# A nanobody against a Clostridium excisionase family protein

The target, an excisionase family DNA binding domain-containing protein from Clostridium: MVDVTELQKQHIEKITREKKLITIKECSQLTGIGERKLRELAHTKGFPVIRFGKKCMVVGSLIDEWIINHIGETF

The starting binder, a nanobody (VHH): QVQLVESGGALVQPGGSLRLSCAASGFTSSPYLMRWYRQAPGKEREWVAGMLTRLGLTSYEDSVKGRFTISRDDARNTVYLQMNSLKPEDTAVYYCNVYDDDNYWGQGTQVTVSS

Folding the sequences together gives this model.
């Protein structure tokens, strides 16, 4: 049986290796969602962000899946 | 100027099929996120289906899953809604939506399912 912690480590390494962290501005250009709206969404539970002190970065490899799962909600 | 134009609405019998089209123009690039909504008389507008157009990812409201299919012509800024096994409760004005900094809506196309 594969250790769950080991699977999480492998997942984290893949994300890091793919280098999918993007700025709010980059995310806005990619998705058409306004920067102000994205900053609001960044406070939503489950929105794919990582915080480094004061900075907030979107996990680019996860943003499309988040959007499709919430596409019926008001933007 | 941004414009969305729906077409394909008609009167059909229960069990029938229709294909709606939404042509998008005036956008500087292909929209990332396109949706279909509908509004029946006396009801609030409700989401029906959506697509991340360049990725081909789709999602559907529960009552239409398996009957409706959203698709895109790769060569065009046109999104389709194929509606099969239509029921009287599908009767509504269907609207195309693009979210690109703001919401953009078409004029709507009437679908009526009646004997």
């Amino acid at each position: 049986m594969v250790d769950v912690t080991e699977l999480q480590k492998q997942h984290i390494e893949k994300i890091t290796r793919e280098k999918k962290l993007i700025t709010i501005k980059e995310c806005s250009q990619l998705t058409g969602i306004g920067e102000r709206k994205l900053r609001e969404l960044a406070h939503t539970k489950g929105f794919p962000v990582i915080r480094f002190g004061k900075k907030c970065m979107v996990v680019g490899s996860l943003i499309d899946e988040w959007i499709i799962n919430h596409i019926g909600e008001t933007f | 100027q941004v414009q969305l134009v729906e077409s394909g609405g008609a009167l059909v019998q229960p069990g029938g099929s229709l294909r709606l089209s939404c042509a998008a123009s005036g956008f500087t690039s292909s929209p990332y996120l396109m949706r279909w909504y509908r509004q029946a008389p006396g009801k609030e507008r409700e989401w029906v289906a959506g697509m991340l157009t360049r990725l081909g990812l789709t999602s559907y409201e529960d009552s239409v899953k398996g009957r409706f299919t959203i698709s895109r012509d790769d060569a065009r800024n046109t999104v389709y809604l194929q509606m099969n096994s239509l029921k009287p409760e599908d009767t509504a004005v269907y609207y195309c939506n693009v979210y690109d900094d703001d919401n953009y809506w078409g004029q709507g196309t009437q679908v009526t399912v009646s004997s």

The site combines helical target residues (Leu30, Thr31, Asp64, Ile67, Ile68) with loop residues (Gly32, Ile33, Gly34, Ile71, Gly72, Glu73, Phe75). Numbering runs sequentially along each chain, without an antibody scheme. All structures and binding effects here come from computation, not measurement.

Every mutation is made in the binder, on the best design so far, called the baseline.

## Design 1: p.Asp101Pro

Asp101, in CDR3, forms a backbone-to-backbone hydrogen bond with target Gly32. Proline here lowers predicted affinity. No reliable binding pose emerges, perhaps because proline lacks an amide hydrogen and restricts the loop's shape.

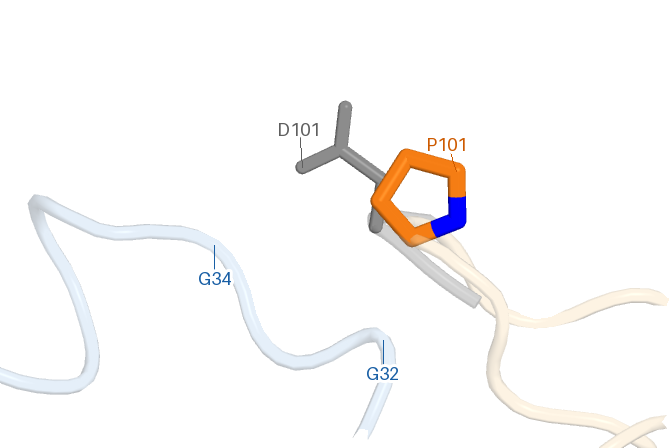
The p.Asp101Pro site, with the old side chain gray, the new one orange, and target Gly32 and Gly34 blue. Throughout, dashed lines are the polar contacts of just the one model drawn; the text follows the consensus of the predictions, so the two can differ.

## Design 2: p.Leu33Ile

Binder Leu33, in CDR1, rests against target Ile71. Compared with the baseline, the isoleucine variant is predicted to bind much tighter, and it becomes the new baseline.

The new side chain reaches target Ile33 and Ile67 as well as Ile71. Branching closer to the backbone probably fits this hydrophobic cluster better. Binder Leu52 also gains contact with Ile67, while Tyr32 loses it, and binder Arg35 gives up a hydrogen bond to the Glu73 backbone.

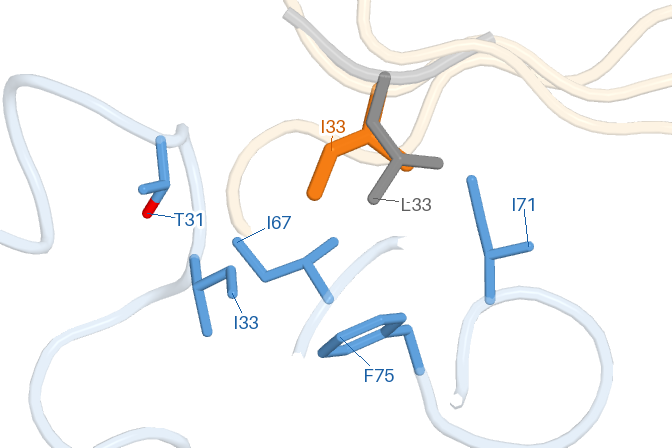
The p.Leu33Ile site with target Thr31, Ile33, Ile67, Ile71 and Phe75.

## Design 3: p.Asp101Pro

Proline is tried again on the new baseline, where Asp101 still pairs with the backbone of target Gly32. The mutation leaves the modelled hold far looser. The pose is again uncertain, suggesting that better packing elsewhere cannot offset proline's backbone constraints.

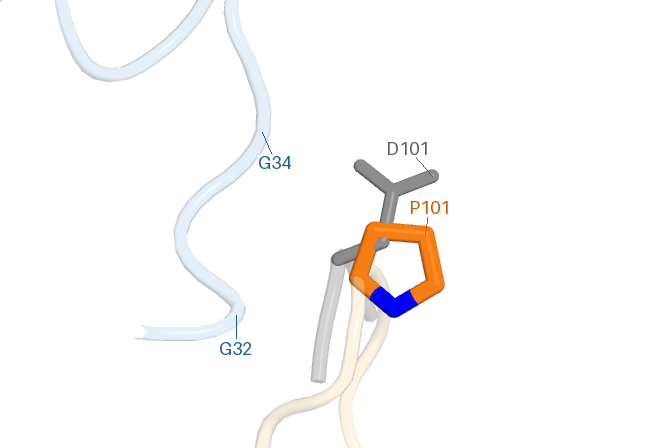
The p.Asp101Pro site beside target Gly32 and Gly34.

## Design 4: p.Leu57Glu + p.Ser59Tyr

Leu57 and Ser59, in CDR2, both lie against target Ile68. Together the mutations sharply lower predicted affinity, and no convincing pose forms. A carboxylate may suit this nonpolar surface poorly, or tyrosine may crowd it; the pair cannot separate these effects.

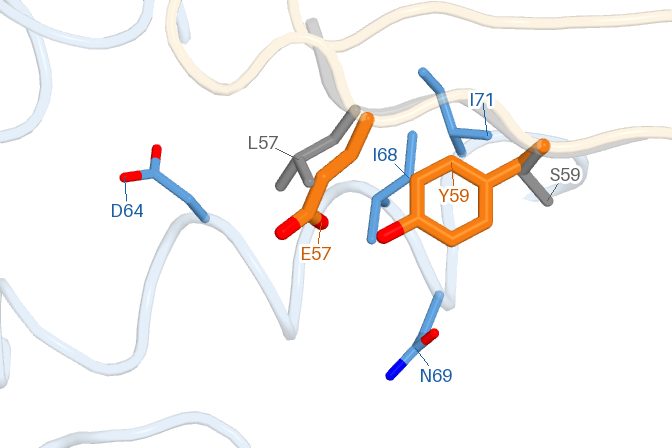
The p.Leu57Glu + p.Ser59Tyr sites with target Asp64, Ile68, Asn69 and Ile71.

## Design 5: p.Asn103Gly

Asn103, in CDR3, only grazes target Phe75 in this baseline. The glycine variant is computed to bind far more weakly, with no dependable pose. So slight a contact does not explain a loss this large.

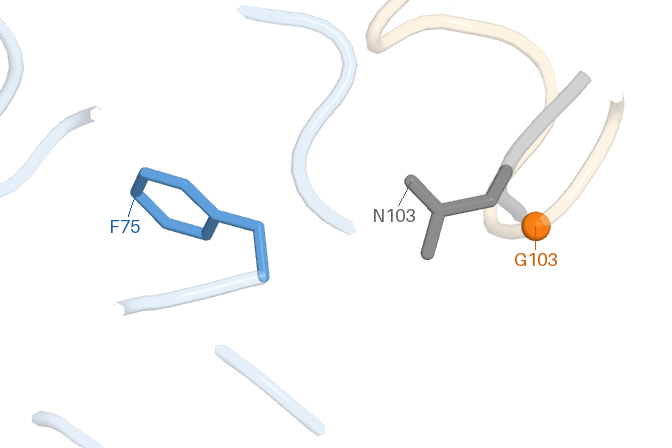
The p.Asn103Gly site beside target Phe75.

## Design 6: p.Arg35Lys + p.Asp101Glu

Arg35, in CDR1, lies against target Ile71 and hydrogen-bonds to the backbones of Ile71 and Thr74; Asp101 pairs with target Gly32. These conservative mutations leave the predicted hold much looser.

Glu101 preserves the backbone bond, and Lys35 keeps its Ile71 contacts but loses Thr74. Arginine's broad guanidinium group may bridge backbone carbonyls better than lysine's amine, although Glu101 could share the blame.

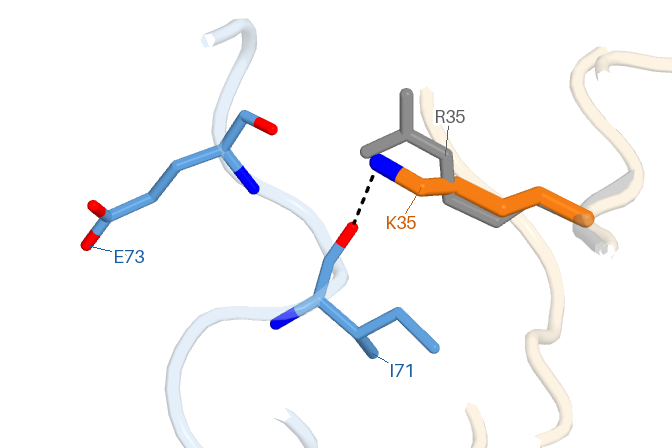
The p.Arg35Lys site with target Ile71 and Glu73.

## Design 7: p.Ser30Ile + p.Ile33Leu

Binder Ser30, in CDR1, has no lasting target contact, while binder Ile33 nestles among target Ile33, Ile67 and Ile71. The pair greatly lowers predicted affinity.

Ile30 merely brushes target Glu6, and Leu33 retreats to Ile71 alone. Target Ile67 trades binder Leu52 for Tyr32, and binder Arg54 loses a hydrogen bond to the Leu30 backbone. This largely reverses design 2, making position 33 the likely cause.

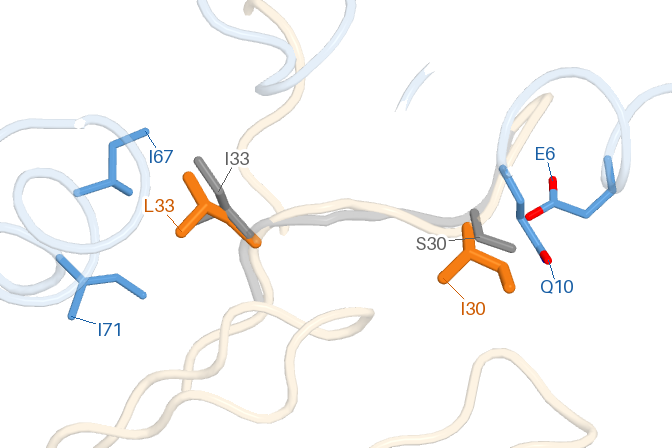
The p.Ser30Ile + p.Ile33Leu sites with target Glu6, Gln10, Ile67 and Ile71.

## Design 8: p.Tyr32His + p.Arg35Ile

Tyr32, in CDR1, contacts target Thr31 and hydrogen-bonds to Asp64; Arg35 binds the target backbone at Ile71 and Thr74. The variant is expected to bind much more weakly than the baseline, and its placement is uncertain. Isoleucine cannot replace arginine's hydrogen bonds, and the shorter histidine may fall short of Asp64.

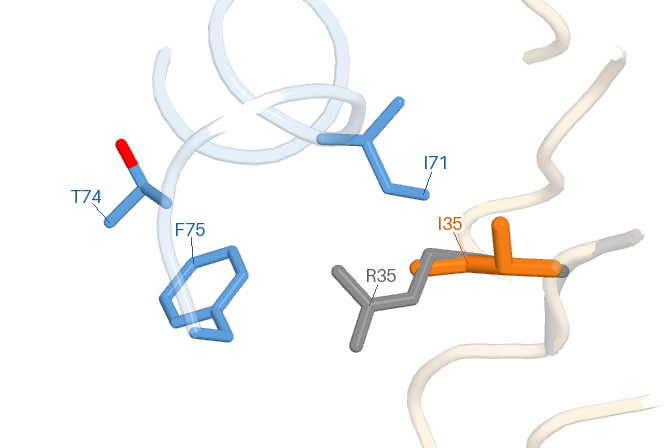
The p.Arg35Ile site with target Ile71, Thr74 and Phe75.

## Design 9: p.Leu52Asn + p.Tyr99Arg

Leu52, in CDR2, covers target Asp64, Ile67 and Ile68, and Tyr99, in CDR3, meets target Ile33 and Phe75. The mutations leave the computed hold far looser, without a credible pose. Both put strongly polar groups against mostly hydrophobic surfaces, so either could be responsible.

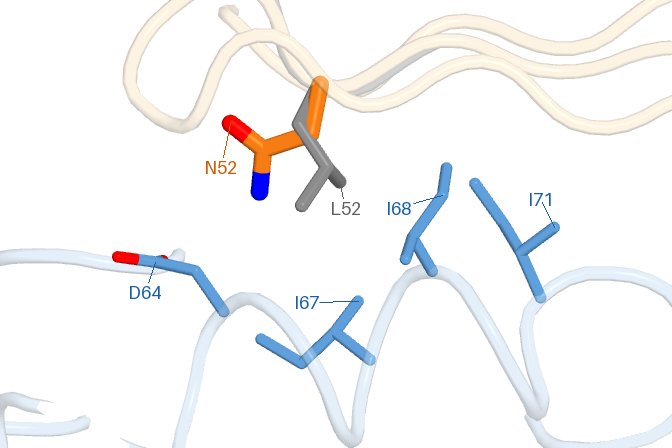
The p.Leu52Asn site with target Asp64, Ile67, Ile68 and Ile71.

## Design 10: p.Asn103Ala

Binder Asn103 sits at the fringe of target Phe75. Alanine here lowers predicted affinity substantially and makes no persistent target contact. With glycine faring similarly, the amide may support the loop or bond transiently to Phe75, but the contacts leave this unresolved.

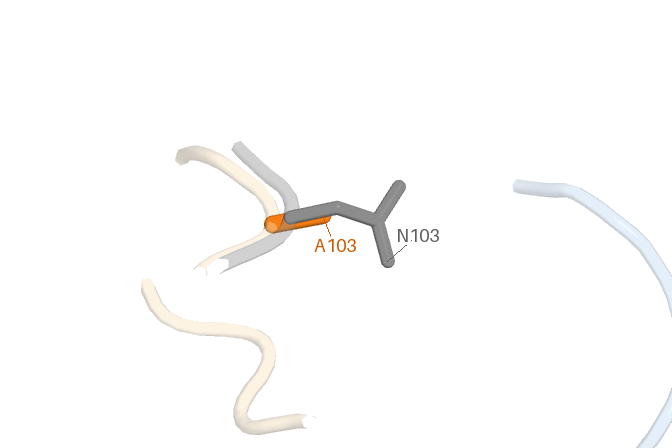
The p.Asn103Ala site, with no target residue close enough to be drawn.

## Design 11: p.Arg35Lys + p.Asp100Pro

Arg35 engages target Ile71 and Thr74, while Asp100, in CDR3, skims target Gly32. The variant is predicted to bind far more weakly, and no reliable pose is found. Lysine may again bridge poorly, and proline may distort the neighboring backbone bond at 101; neither is tested alone.

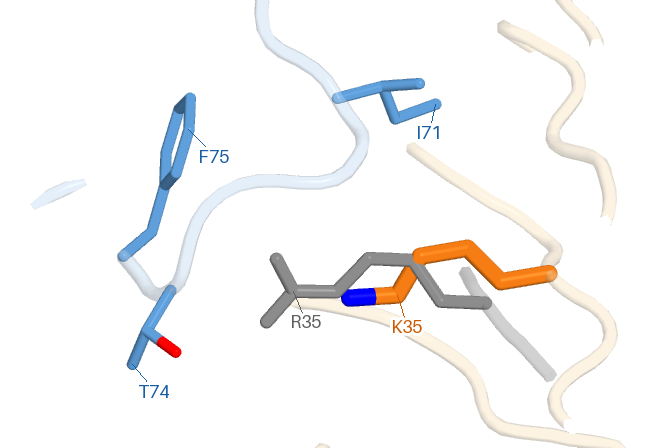
The p.Arg35Lys site with target Ile71, Thr74 and Phe75.

## Design 12: p.Tyr32Asp

Binder Tyr32 leans on target Thr31 and hydrogen-bonds to Asp64. Aspartate leaves the modelled hold much looser, with the pose unresolved. Removing the ring and placing a negative charge near Asp64 probably costs both packing and electrostatic fit.

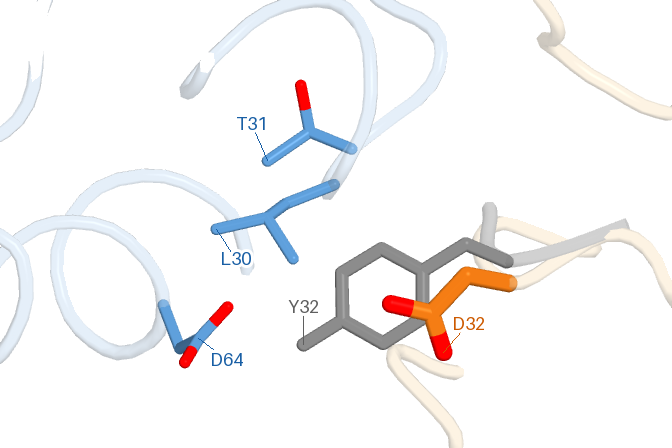
The p.Tyr32Asp site with target Leu30, Thr31 and Asp64.

## Design 13: p.Leu55Lys + p.Tyr99Ile

Leu55, in CDR2, rests on target Asp64, and Tyr99 on target Ile33 and Phe75. Together the mutations raise predicted affinity, and both pass into the new baseline.

Lys55 keeps its contact with Asp64 and adds a salt bridge, while Ile99 retains tyrosine's hydrophobic partners. Binder Tyr32 now also presses against Asp64, and binder Arg35 and Asn103 regain hydrogen bonds to the backbones of Glu73 and Phe75, respectively. Charge pairing and a more compact fit at 99 are both plausible contributors, but their shares are unknown.

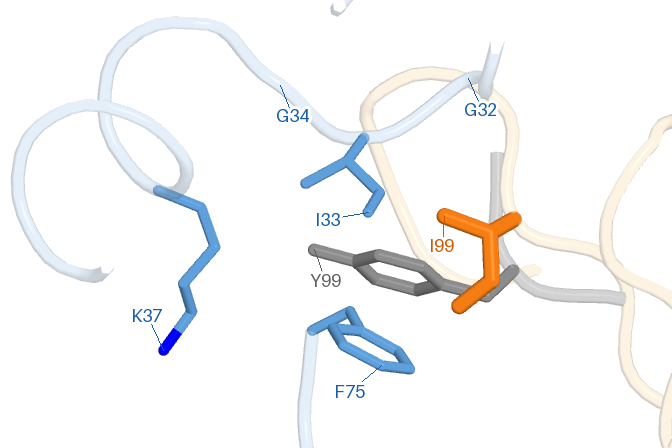
The p.Tyr99Ile site with target Gly32, Ile33, Gly34, Lys37 and Phe75.

## Design 14: p.Ser59Leu

Binder Ser59 abuts target Ile68. Against the baseline, the leucine variant is computed to bind far more weakly and finds no convincing pose. Although the neighbor is hydrophobic, space may be limited, which would also fit the earlier result with tyrosine.

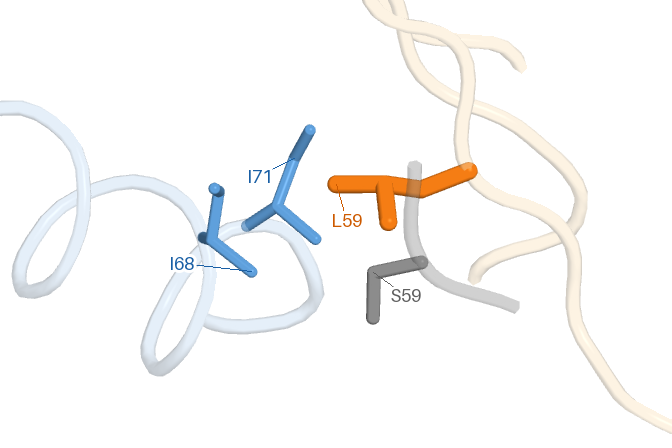
The p.Ser59Leu site with target Ile68 and Ile71.

## Design 15: p.Ile33Trp + p.Leu57Asp

Binder Ile33 fits among target Ile33, Ile67 and Ile71, and Leu57 lies on target Ile68. The mutations leave the predicted hold far looser and the pose uncertain. Tryptophan may overfill the cluster, and aspartate, like glutamate earlier, may be a poor partner for Ile68.

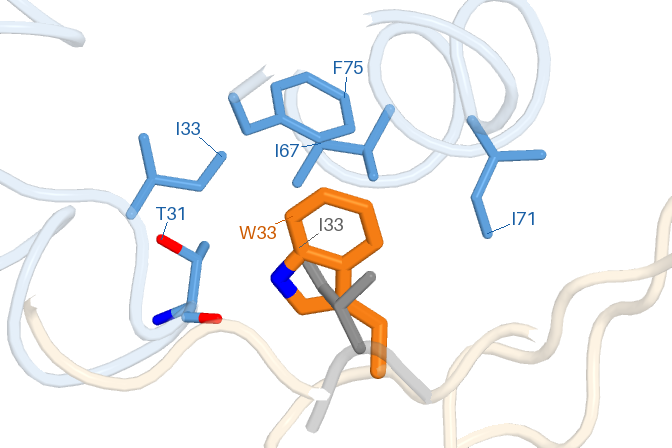
The p.Ile33Trp site with target Thr31, Ile33, Ile67, Ile71 and Phe75.

## Design 16: p.Ile99Gln

Binder Ile99 touches target Ile33 and Phe75. Glutamine here sharply lowers predicted affinity.

Gln99 stays against Phe75 and hydrogen-bonds to its backbone, but leaves target Ile33. The bond from binder Asp101 to Gly32 disappears, as does Tyr32's packing against Asp64. New contacts from binder Ile33 to Phe75 and Asn103 to Thr74 apparently cannot compensate.

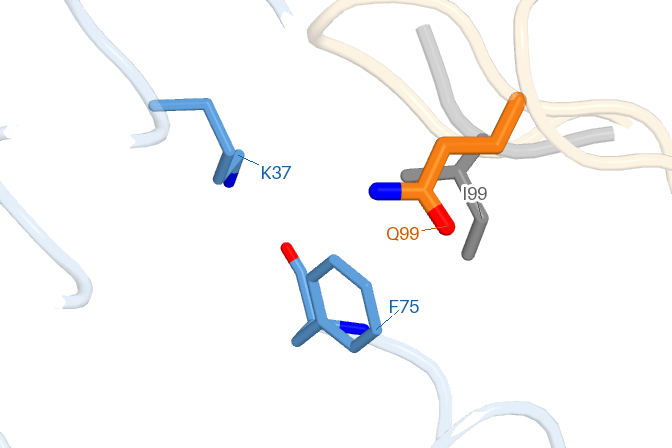
The p.Ile99Gln site with target Lys37 and Phe75.

## Design 17: p.Leu57Ile + p.Ile99Gln

Leu57 contacts target Ile68, while Ile99 spans target Ile33 and Phe75. This variant is expected to bind much more weakly than the baseline.

Ile57 preserves the Ile68 contact, and Gln99 again trades target Ile33 for a bond to the Phe75 backbone, which binder Asn103 now loses. Glutamine alone suffices for a large predicted drop, so lost hydrophobic packing is the likely common cause, and Ile57's effect remains unclear.

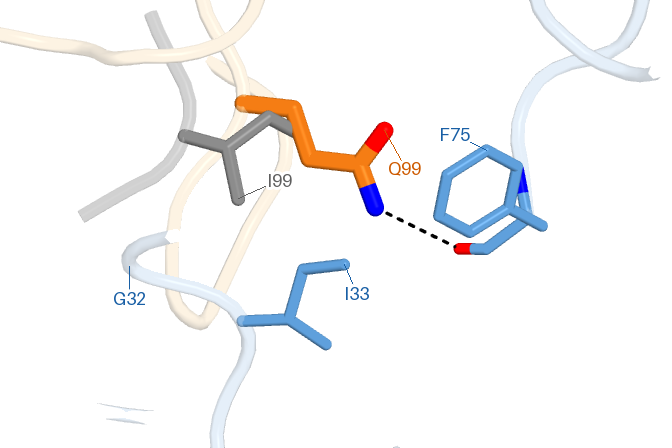
The p.Ile99Gln site with target Gly32, Ile33 and Phe75.

## Design 18: p.Asp101Asn

Binder Asp101 pairs through its main chain with target Gly32. Asparagine leaves the predicted hold about as it was, and the baseline stays. The hydrogen bond survives, suggesting that backbone geometry matters more here than charge.

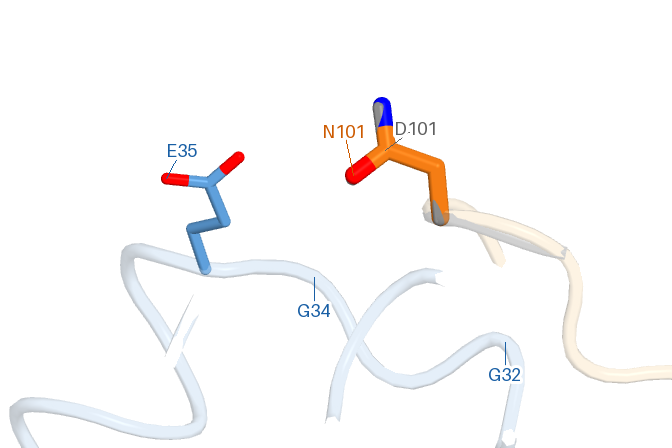
The p.Asp101Asn site with target Gly32, Gly34 and Glu35.

## The resulting binder

The best design overall is design 13, carrying p.Leu33Ile + p.Leu55Lys + p.Tyr99Ile. It is predicted to bind far more tightly than the starting nanobody, with moderate confidence in the modelled interface.

Its sequence: QVQLVESGGALVQPGGSLRLSCAASGFTSSPYIMRWYRQAPGKEREWVAGMLTRKGLTSYEDSVKGRFTISRDDARNTVYLQMNSLKPEDTAVYYCNVIDDDNYWGQGTQVTVSS

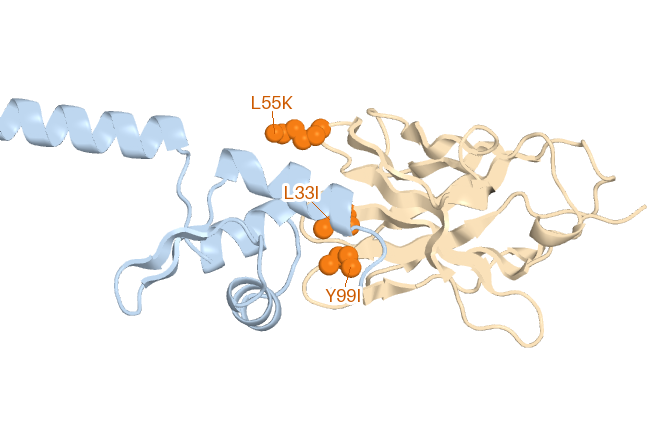
The final complex, with the target pale blue, the binder pale orange, and side chains that differ from the start as orange spheres.

## What this target wants from a binder

The predictions favor closely fitted hydrophobic side chains over the target's isoleucines and Phe75. The clearest preference is isoleucine over leucine at binder position 33, reaching target Ile33, Ile67 and Ile71. Position 99 favors a hydrophobic residue against Ile33 and Phe75. Leu52 and Leu57 cover Ile68, with a small serine at 59 alongside, while framework Trp47, never varied, covers Ile71 and Gly72.

Around this core, the models favor Tyr32 and Lys55 as partners for target Asp64, though lysine's benefit appears only together with Ile99. Arg35, Arg54 and Asn103 bond to the target backbone, and position 101 pairs with Gly32 as either aspartate or asparagine.

The predictions disfavor proline at 101, aspartate at 32, bulk at 59, glutamine at 99, and trimming Asn103. Acids at 57, tryptophan at 33, asparagine at 52 and replacements for Arg35 also look unfavorable, but that evidence comes only from paired mutations.